Side-chain swaps in a nanobody designed against a Synechococcus elongatus electron transfer protein

The target is an electron transfer protein from Synechococcus elongatus, or possibly one domain of it: MDFPRLMDRMLGHVTRTLGEPVIYKRGEATYTLPGVFQSKHAMIDPDTGMGVQSNQPICGIRLSDLPVTPKVGDRLIVRGVNYRIAETQEDGNVGVLLVLQNA

The starting nanobody, numbered sequentially along its chain, is: QVQLQESGGGLVQAGGSLRLSCVASGRVSSGQMWVWFRQAPGKERKFVAAILGGSTSYAESVKGRFTISRDNAKNTVHLQMNSLKPEDTAVYYCHSRDVSRSDDYWGKGTQVTVSS

Predicted starting complex, target first:
């Protein structure tokens, strides 16, 4: 199985159908692309098995939709709110999860 | 650790319906995306449908015929397949991923065969 190609096609479809327009900013450069935004999310603590709520918003994007590599400190505008990227979590070189904070 | 198990596959005539289920054996957060893929003989695995929260997404070839749904209380995702066609014949795989983590879970697959 070609997992990177399968995942890239899945993310392309999912970001366009489940996502919303977001604006990526680095300095004066701006790029509009689809992103899957979650303002709050539940996760499972792998040590305890208990659910926890994260207050940091996250946004999943497809790397091929962005002509630059995301970096900590860049900005993402979602629903009119300008977030700073606090962390990037790559997903197999095809996607990246952006962990966001208010400036 | 989460284990996924698909069920509900089988042989059905064209125009018929099947309902697939995918049950998770461990705790799955409400923030995880669930995906159905399928793989026809001799073909690569392809996307069928996804659900994240209350939002759903479908491959164009199944839109209007298939419905994905999630029962969070039972850690179960369903794929209702209506108006089945011979080209829907495939092994159907359940997949789940945490958007905030890189952990991936796959089921073993369930065979769907649609006869003309």
């Amino acid at each position: 199985m070609d997992f990177p190609r399968l995942m890239d096609r899945m993310l392309g479809h999912v970001t366009r159908t489940l996502g919303e327009p977001v604006i990526y900013k680095r300095g004066e450069a701006t790029y509009t692309l689809p992103g899957v935004f979650q303002s709050k999310h539940a996760m499972i603590d792998p040590d305890t098995g208990m659910g926890v709520q994260s207050n940091q918003p996250i946004c999943g994007i497809r790397l091929s939709d962005l002509p630059v590599t995301p970096k900590v400190g860049d900005r993402l505008i979602v629903r009119g709110v300008n977030y700073r990227i606090a962390e990037t979590q790559e997903d197999g070189n095809v996607g990246v999860l952006l962990v966001l904070q208010n400036a | 650790q989460v284990q996924l198990q698909e069920s509900g596959g089988g042989l059905v005539q064209a125009g018929g319906s099947l309902r697939l289920s995918c049950v998770a054996s461990g705790r799955v957060s409400s923030g995880q995306m669930w995906v159905w893929f399928r793989q026809a003989p001799g073909k690569e695995r392809k996307f069928v449908a996804a659900i994240l929260g209350g939002s759903t997404s479908y491959a164009e070839s199944v839109k209007g015929r298939f419905t994905i749904s999630r029962d969070n209380a039972k850690n179960t995702v369903h794929l209702q397949m209506n108006s089945l066609k011979p080209e829907d014949t495939a092994v159907y795989y359940c997949h789940s991923r945490d958007v905030s983590r890189s952990d991936d879970y796959w089921g073993k697959g369930t065979q769907v065969t649609v006869s003309s």

Every structure and every effect on binding described here comes from a computed prediction, not from a measurement.

The first variant combines Gly31Thr in CDR1 with Tyr58Phe in CDR2 and is predicted to improve binding over the starting design. Gly31 only grazes target Gln38 and Ala42, whereas Thr31 packs against target His41 and hydrogen-bonds through its backbone to Gln38. Position 58 keeps its backbone hydrogen bond to target His13, which needs no ring hydroxyl. The new contacts point to the threonine, although the two swaps are not separated here. This variant becomes the reference, the best design so far, on which further swaps are made.

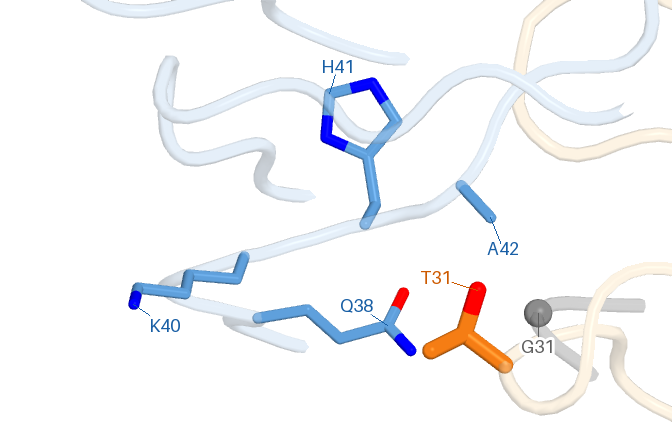
Gly31Thr is shown near target Gln38, Lys40, His41 and Ala42, with the old residue in gray, the new one in orange and the target's residues in blue. Here and below, any dashes link polar atoms that lie close in one sampled model; the discussion ignores those that don't recur across predictions.

Ser57Asn, in CDR2, is predicted to impair binding severely. The serine lies against a target helix, hydrogen-bonding to His13 and Thr17 and touching Leu18. With asparagine, the nanobody can no longer be placed on the target with confidence. An amide can also form hydrogen bonds, so the result suggests that this site is particular about how donors and acceptors are arranged. Ser57 stays.

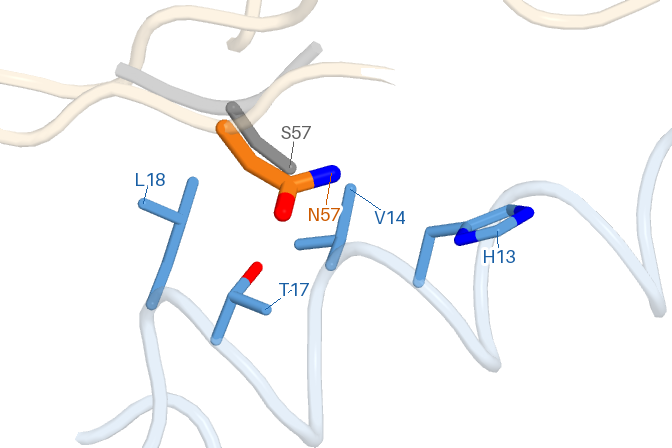
Ser57Asn is shown with target His13, Val14, Thr17 and Leu18.

Arg101Lys, in CDR3, leaves predicted binding essentially unchanged. Both side chains are long and positively charged, and neither does more than brush target Gln89, so there is little to gain or lose. The reference keeps arginine.

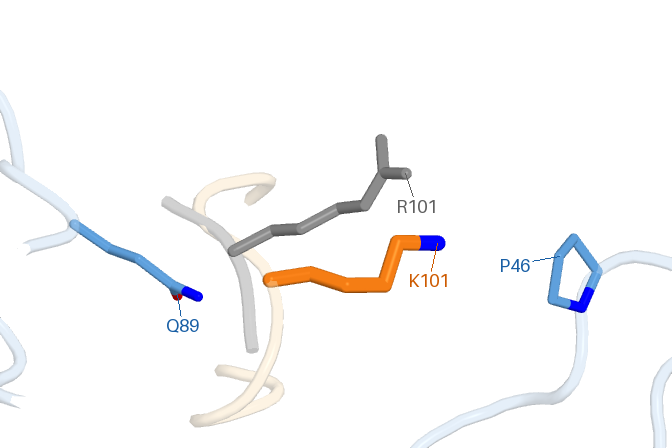
Arg101Lys is shown with target Pro46 and Gln89.

For the CDR3 pair Arg97Asn and Ser102Arg, the predicted effect is strongly negative. In the reference, both positions rest against Asp91 in a target loop, and Arg97 forms a salt bridge with it. The variant has no reliable bound arrangement. A short, neutral asparagine cannot keep that bridge, and an arginine at 102 may crowd the loop, but the blame cannot be divided. Neither swap is kept.

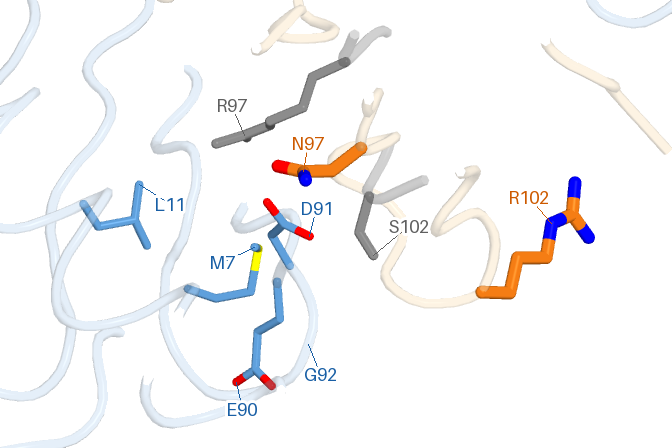
Arg97Asn and Ser102Arg are shown with target Met7, Leu11, Glu90, Asp91 and Gly92.

Ala50Asp in CDR2, together with Val99Ile in CDR3, is predicted to diminish binding sharply. Ala50 sits at the edge of contact with target Val14, and Val99 only skims target Gln89 and Leu97. The model of the altered complex is too uncertain to give new contacts. Placing a carboxylate beside the hydrophobic face of the helix seems the likelier cost, since it would shed water without gaining a partner, but the isoleucine may contribute. Both swaps are dropped.

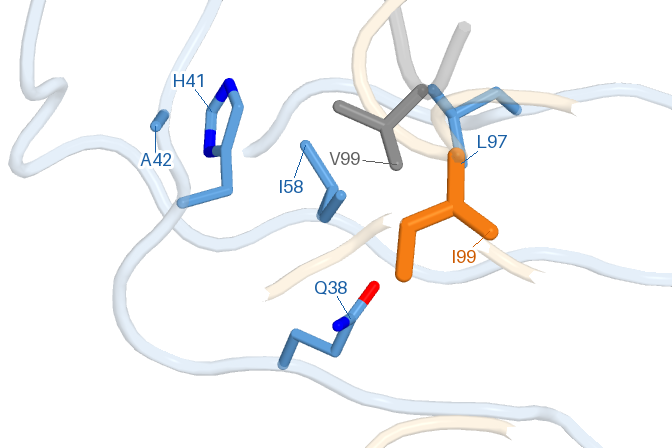
Val99Ile is shown with target Gln38, His41, Ala42, Ile58 and Leu97.

A variant carrying Leu52Ile in CDR2 and His95Tyr at the base of CDR3 is predicted to impair binding greatly. Leu52 lies against target Gln38, and His95 just reaches target Met7; after the swaps, no dependable placement is found. Isoleucine branches closer to the backbone than leucine, and tyrosine needs more room than histidine, so either could spoil the fit. The reference stands.

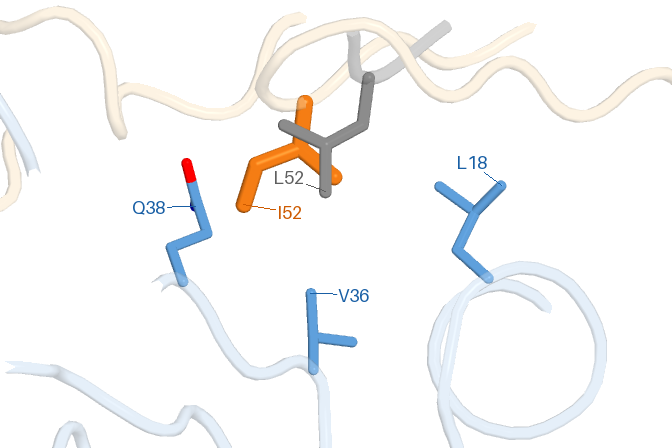
Leu52Ile is shown with target Leu18, Val36 and Gln38.

The predicted effect of Leu52Gly with Ser102Tyr is negative and large. Glycine removes the side chain that meets target Gln38 and may loosen CDR2, while tyrosine puts a broad ring where a small serine touches target Asp91. The binding geometry is again unresolved, and the pair is discarded. Each position has now appeared in two unfavorable variants, though never alone.

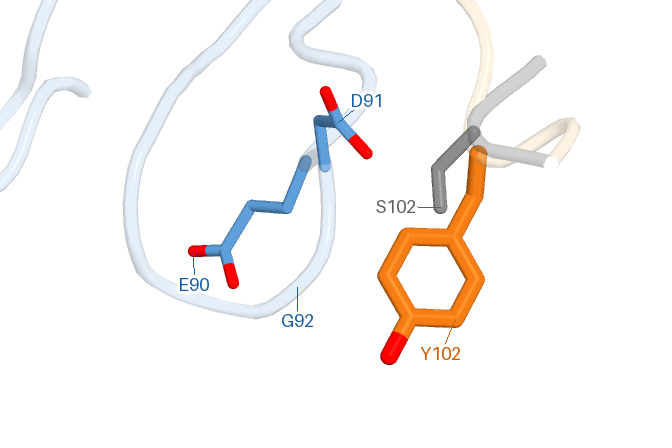
Ser102Tyr is shown with target Glu90, Asp91 and Gly92.

Val99Phe, in CDR3, is predicted to boost binding. Where valine makes only glancing contact, phenylalanine settles among target Leu11 and Thr15 on the helix and Val36, Gly60, Ile61 and Leu97 on the strands. Its backbone also pairs with that of target Val96. The ring appears to fill a largely hydrophobic pocket that valine leaves vacant. In CDR1, meanwhile, Ser30 gains hydrogen bonds to target Gln38 and Ala42. This single swap gives the new reference.

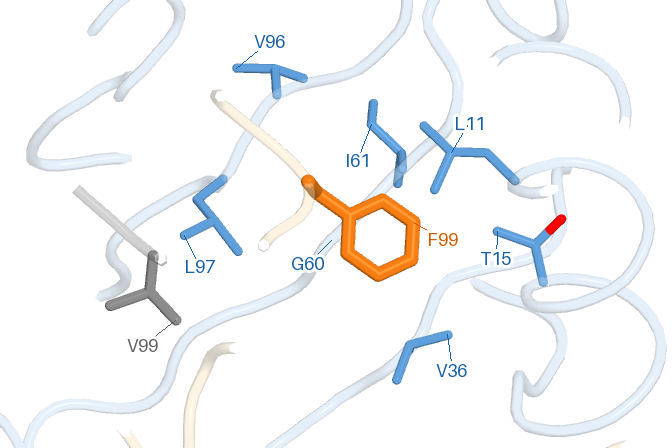
Val99Phe is shown with target Leu11, Thr15, Val36, Gly60, Ile61, Val96 and Leu97.

With Val35Thr, at the end of CDR1, the prediction is for a steep loss of binding. Val35 contacts Met10 on the target helix, and the threonine variant yields no trustworthy complex. The two residues have nearly the same shape and differ by a hydroxyl in place of a methyl. Polarity is therefore the probable cause, acting either against the methionine or on the nanobody's own packing. Valine is retained.

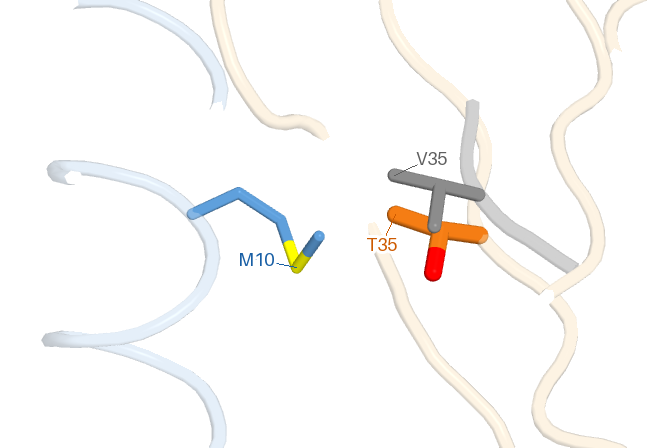
Val35Thr is shown with target Met10.

Ser29Thr in CDR1 and Phe99Leu in CDR3 are together predicted to diminish binding. Thr29 touches target Ile44 but lacks the serine's hydrogen bond to the backbone of target Ala42. Leu99 still meets target Leu11, Val36 and Gly60, yet loses Thr15, Ile61, Leu97 and the backbone bond to Val96. Elsewhere, Ser30 gives up a bond to target Ala42, and Val35 and His95 part from the target helix. Either swap could be responsible, and neither is carried forward.

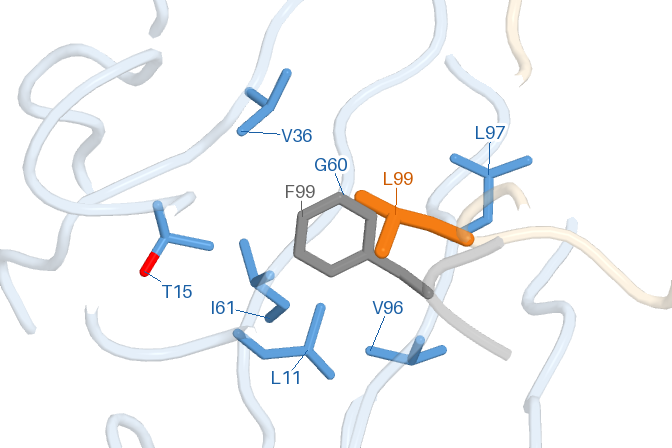
Phe99Leu is shown with target Leu11, Thr15, Val36, Gly60, Ile61, Val96 and Leu97.

Thr31Lys makes no appreciable difference to predicted binding. Lysine preserves the threonine's packing against target His41 and Ile58 and extends to Leu97, presumably through the hydrocarbon part of its side chain. Against this, Ser30 loses a backbone bond to target Ala42, and Arg101 leaves target Asp91. Position 31 seems to accept quite different side chains, and the reference keeps threonine.

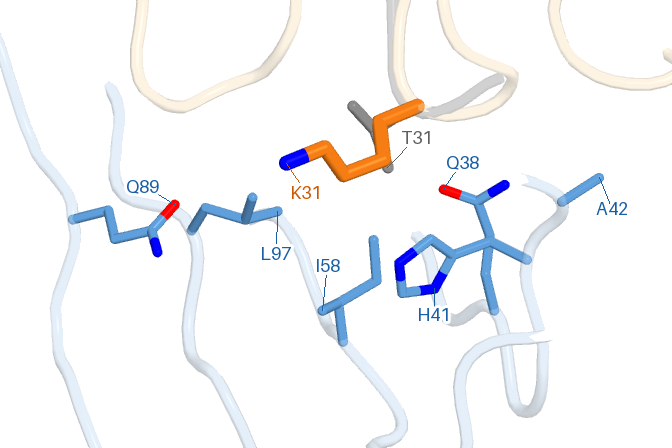
Thr31Lys is shown with target Gln38, His41, Ala42, Ile58, Gln89 and Leu97.

For Ser30Ile, in CDR1, the predicted effect is neutral. Ser30 hydrogen-bonds to target Gln38 and Ala42, whereas isoleucine keeps only a faint contact with Gln38. Arg27 and Thr31 also lose their packing on target Ile44 and His41, respectively, while Ser100 gains target Leu97. The contacts do not explain why so many losses cost so little. Ser30 remains.

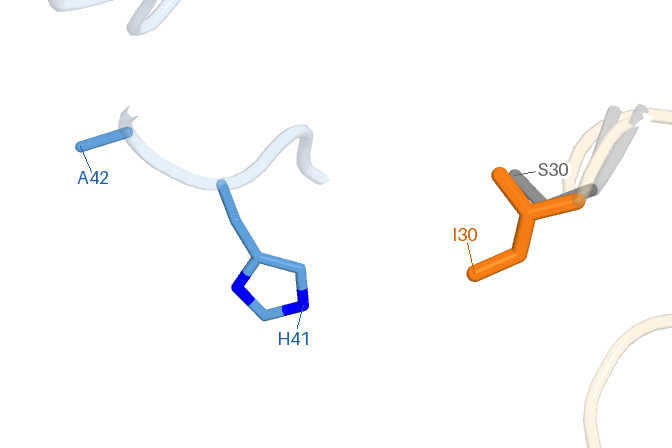
Ser30Ile is shown with target His41 and Ala42.

Phe99Leu on its own is predicted to impair binding. Of the phenylalanine's target partners, leucine keeps only Val36 and Gly60, and the backbone bond to Val96 disappears. Val35 and Arg97 also lose touch with target Met10. New contacts from Ser100 to target Val96 and Leu97, and from Ser102 to target Asp91, do not compensate. Hydrophobicity alone thus seems insufficient, and the pocket apparently favors the reach and flat surface of a ring. The swap could account for the earlier loss alongside Ser29Thr, and Phe99 stays.

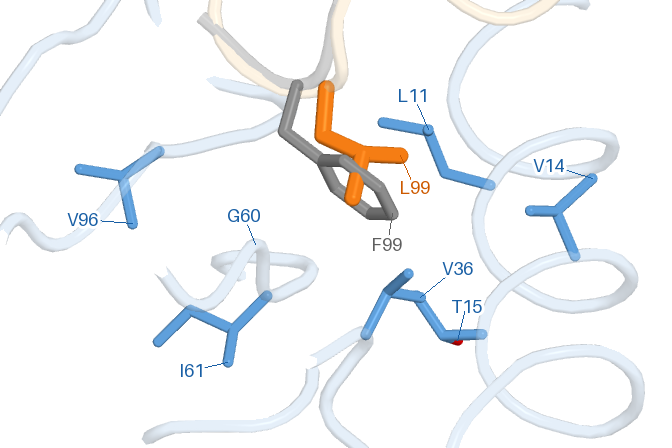
Phe99Leu is shown with target Leu11, Val14, Thr15, Val36, Gly60, Ile61 and Val96.

Combining Ser30Val with Thr56Asp in CDR2 has little effect on predicted binding. Val30 trades the serine's hydrogen bonds for packing against target Met43, and Arg27 loses target Ile44. Position 56 stays on the fringe of target Leu18 with either residue. As with isoleucine, the bonds made by Ser30 appear dispensable. The reference is unchanged.

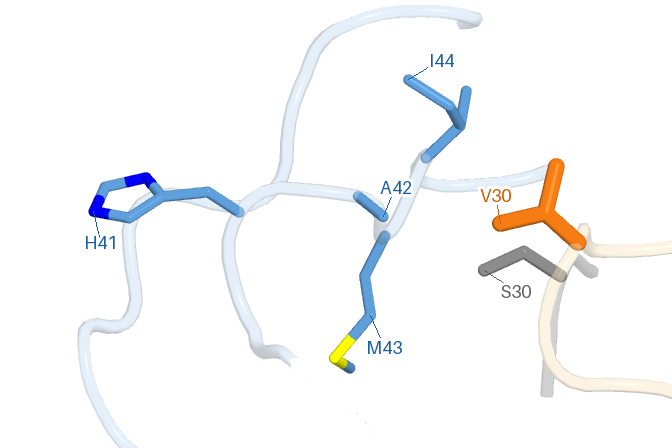
Ser30Val is shown with target His41, Ala42, Met43 and Ile44.

Phe58Tyr, which restores the starting residue, is predicted to leave binding about level. By this stage Phe58 has only marginal contact with target His13, and tyrosine has no persistent contact at all; Arg101 also slips away from target Asp91. The indifference to the hydroxyl supports Thr31 as the source of the first variant's gain, although the background now differs. Phe58 is kept.

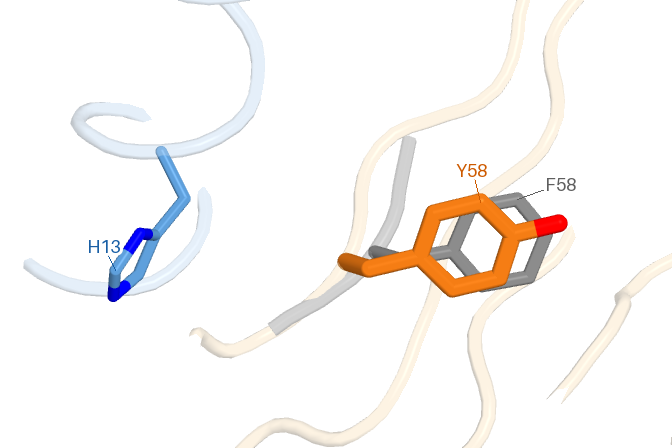
Phe58Tyr is shown with target His13.

Ser57Tyr paired with Ser102Met is predicted to diminish binding drastically. In the reference, Ser57 hydrogen-bonds to target Thr17 and touches Leu18, while Ser102 has no lasting contact. No credible bound structure emerges for the variant. A tyrosine may be too bulky so close to the helix, which makes it the likelier cause, though an effect of methionine on the shape of CDR3 cannot be excluded. Both serines stay.

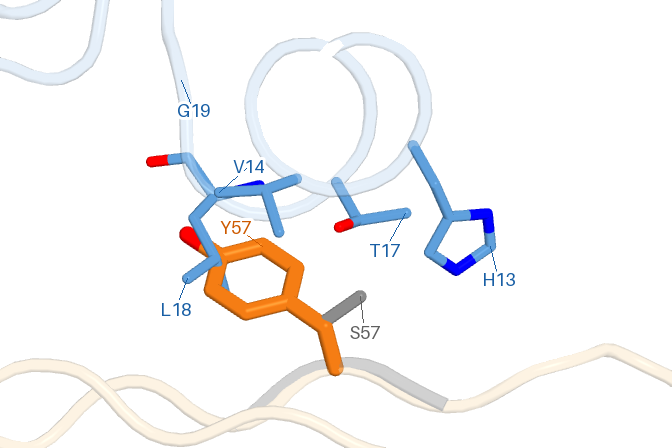
Ser57Tyr is shown with target His13, Val14, Thr17, Leu18 and Gly19.

For Val28Ile in CDR1 with Ser57Asp, the predicted effect is positive. Neither residue at position 28 makes a steady contact with the target. Asp57 keeps the serine's interactions with target Thr17 and Leu18, adds hydrogen bonds to His13 and the backbone of Val14, and packs against His13 and Thr17. It is the probable source of the gain, though it is not tested alone. Since the similarly sized asparagine fares so poorly, the advantage may lie in the carboxylate's charge and its two acceptor oxygens, which suit histidine and threonine donors. Both swaps enter the reference.

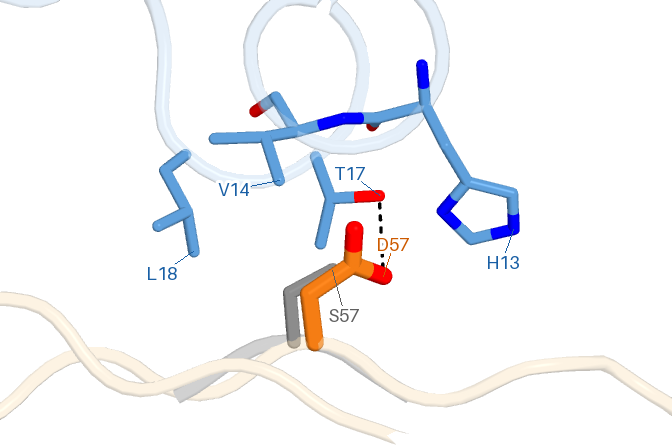
Ser57Asp is shown with target His13, Val14, Thr17 and Leu18.

Arg101Lys, made on this new reference, is predicted neither to improve nor to impair binding appreciably. Arginine only approaches target Asp91 and Gly92, whereas lysine packs against Asp91 and forms a salt bridge with target Asp2. Ser100, however, loses its backbone bond to target Asp91. The changes may offset one another, and an exposed salt bridge is often worth little in water. Arg101 is retained.

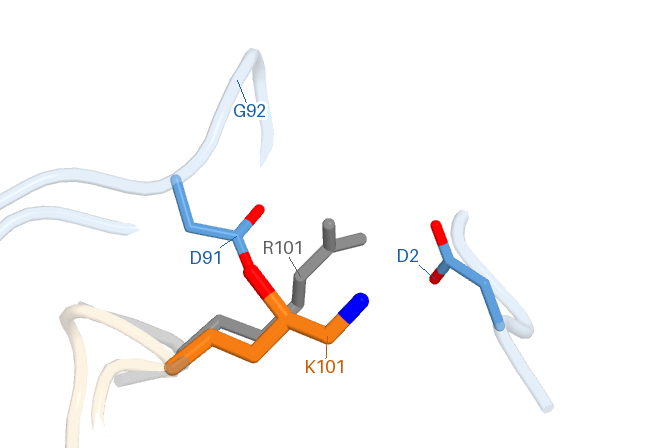
Arg101Lys is shown with target Asp2, Asp91 and Gly92.

The best design overall carries Val28Ile, Gly31Thr, Ser57Asp, Tyr58Phe and Val99Phe. It has a confidently modelled interface and is predicted to bind far better than the starting nanobody. Its sequence is: QVQLQESGGGLVQAGGSLRLSCVASGRISSTQMWVWFRQAPGKERKFVAAILGGSTDFAESVKGRFTISRDNAKNTVHLQMNSLKPEDTAVYYCHSRDFSRSDDYWGKGTQVTVSS

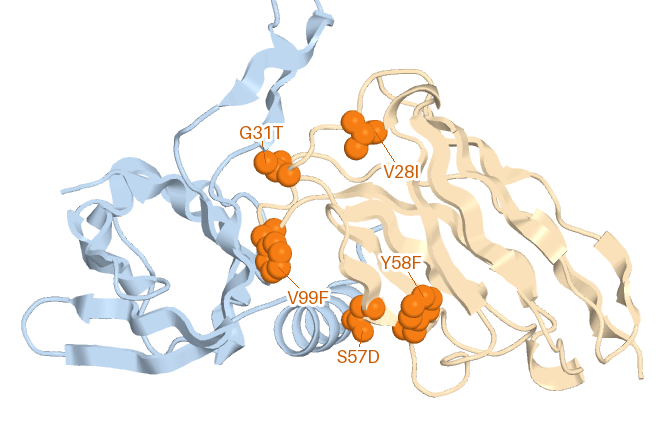
The whole final complex is shown with the target in pale blue, the nanobody in pale orange and the side chains that differ from the start as orange spheres.

The predictions favor a binder that covers the target's N-terminal helix with nonpolar side chains and reaches into the pocket beside it. Nanobody Met33, Val35, Phe37, Phe47 and Trp106 together cover target Phe3, Leu6, Met7, Met10, Leu11 and Val14, while nanobody Glu44 pairs with target Arg9. Of these nanobody positions, only 35 is tested, and it prefers valine to its polar counterpart. The pocket lined by target Leu11, Thr15, Val36, Gly60 and Ile61 favors an aromatic ring at position 99, where phenylalanine outperforms both valine and leucine. Target His13 and Thr17 favor a compact hydrogen-bond acceptor at position 57, with aspartate in the best design and serine workable. At position 31, threonine or lysine can supply packing against target His41 and Ile58. Positions 30, 56, 58 and 101 tolerate the swaps tried, with no predicted gain from them alone.

The clearest things to avoid are threonine at 35, asparagine at 57 and a smaller aliphatic residue in place of Phe99. Evidence from paired swaps alone also argues, less firmly, against a charge at 50, a large ring at 57 or 95, a bulky residue at 102, and the replacement of Leu52 or Arg97.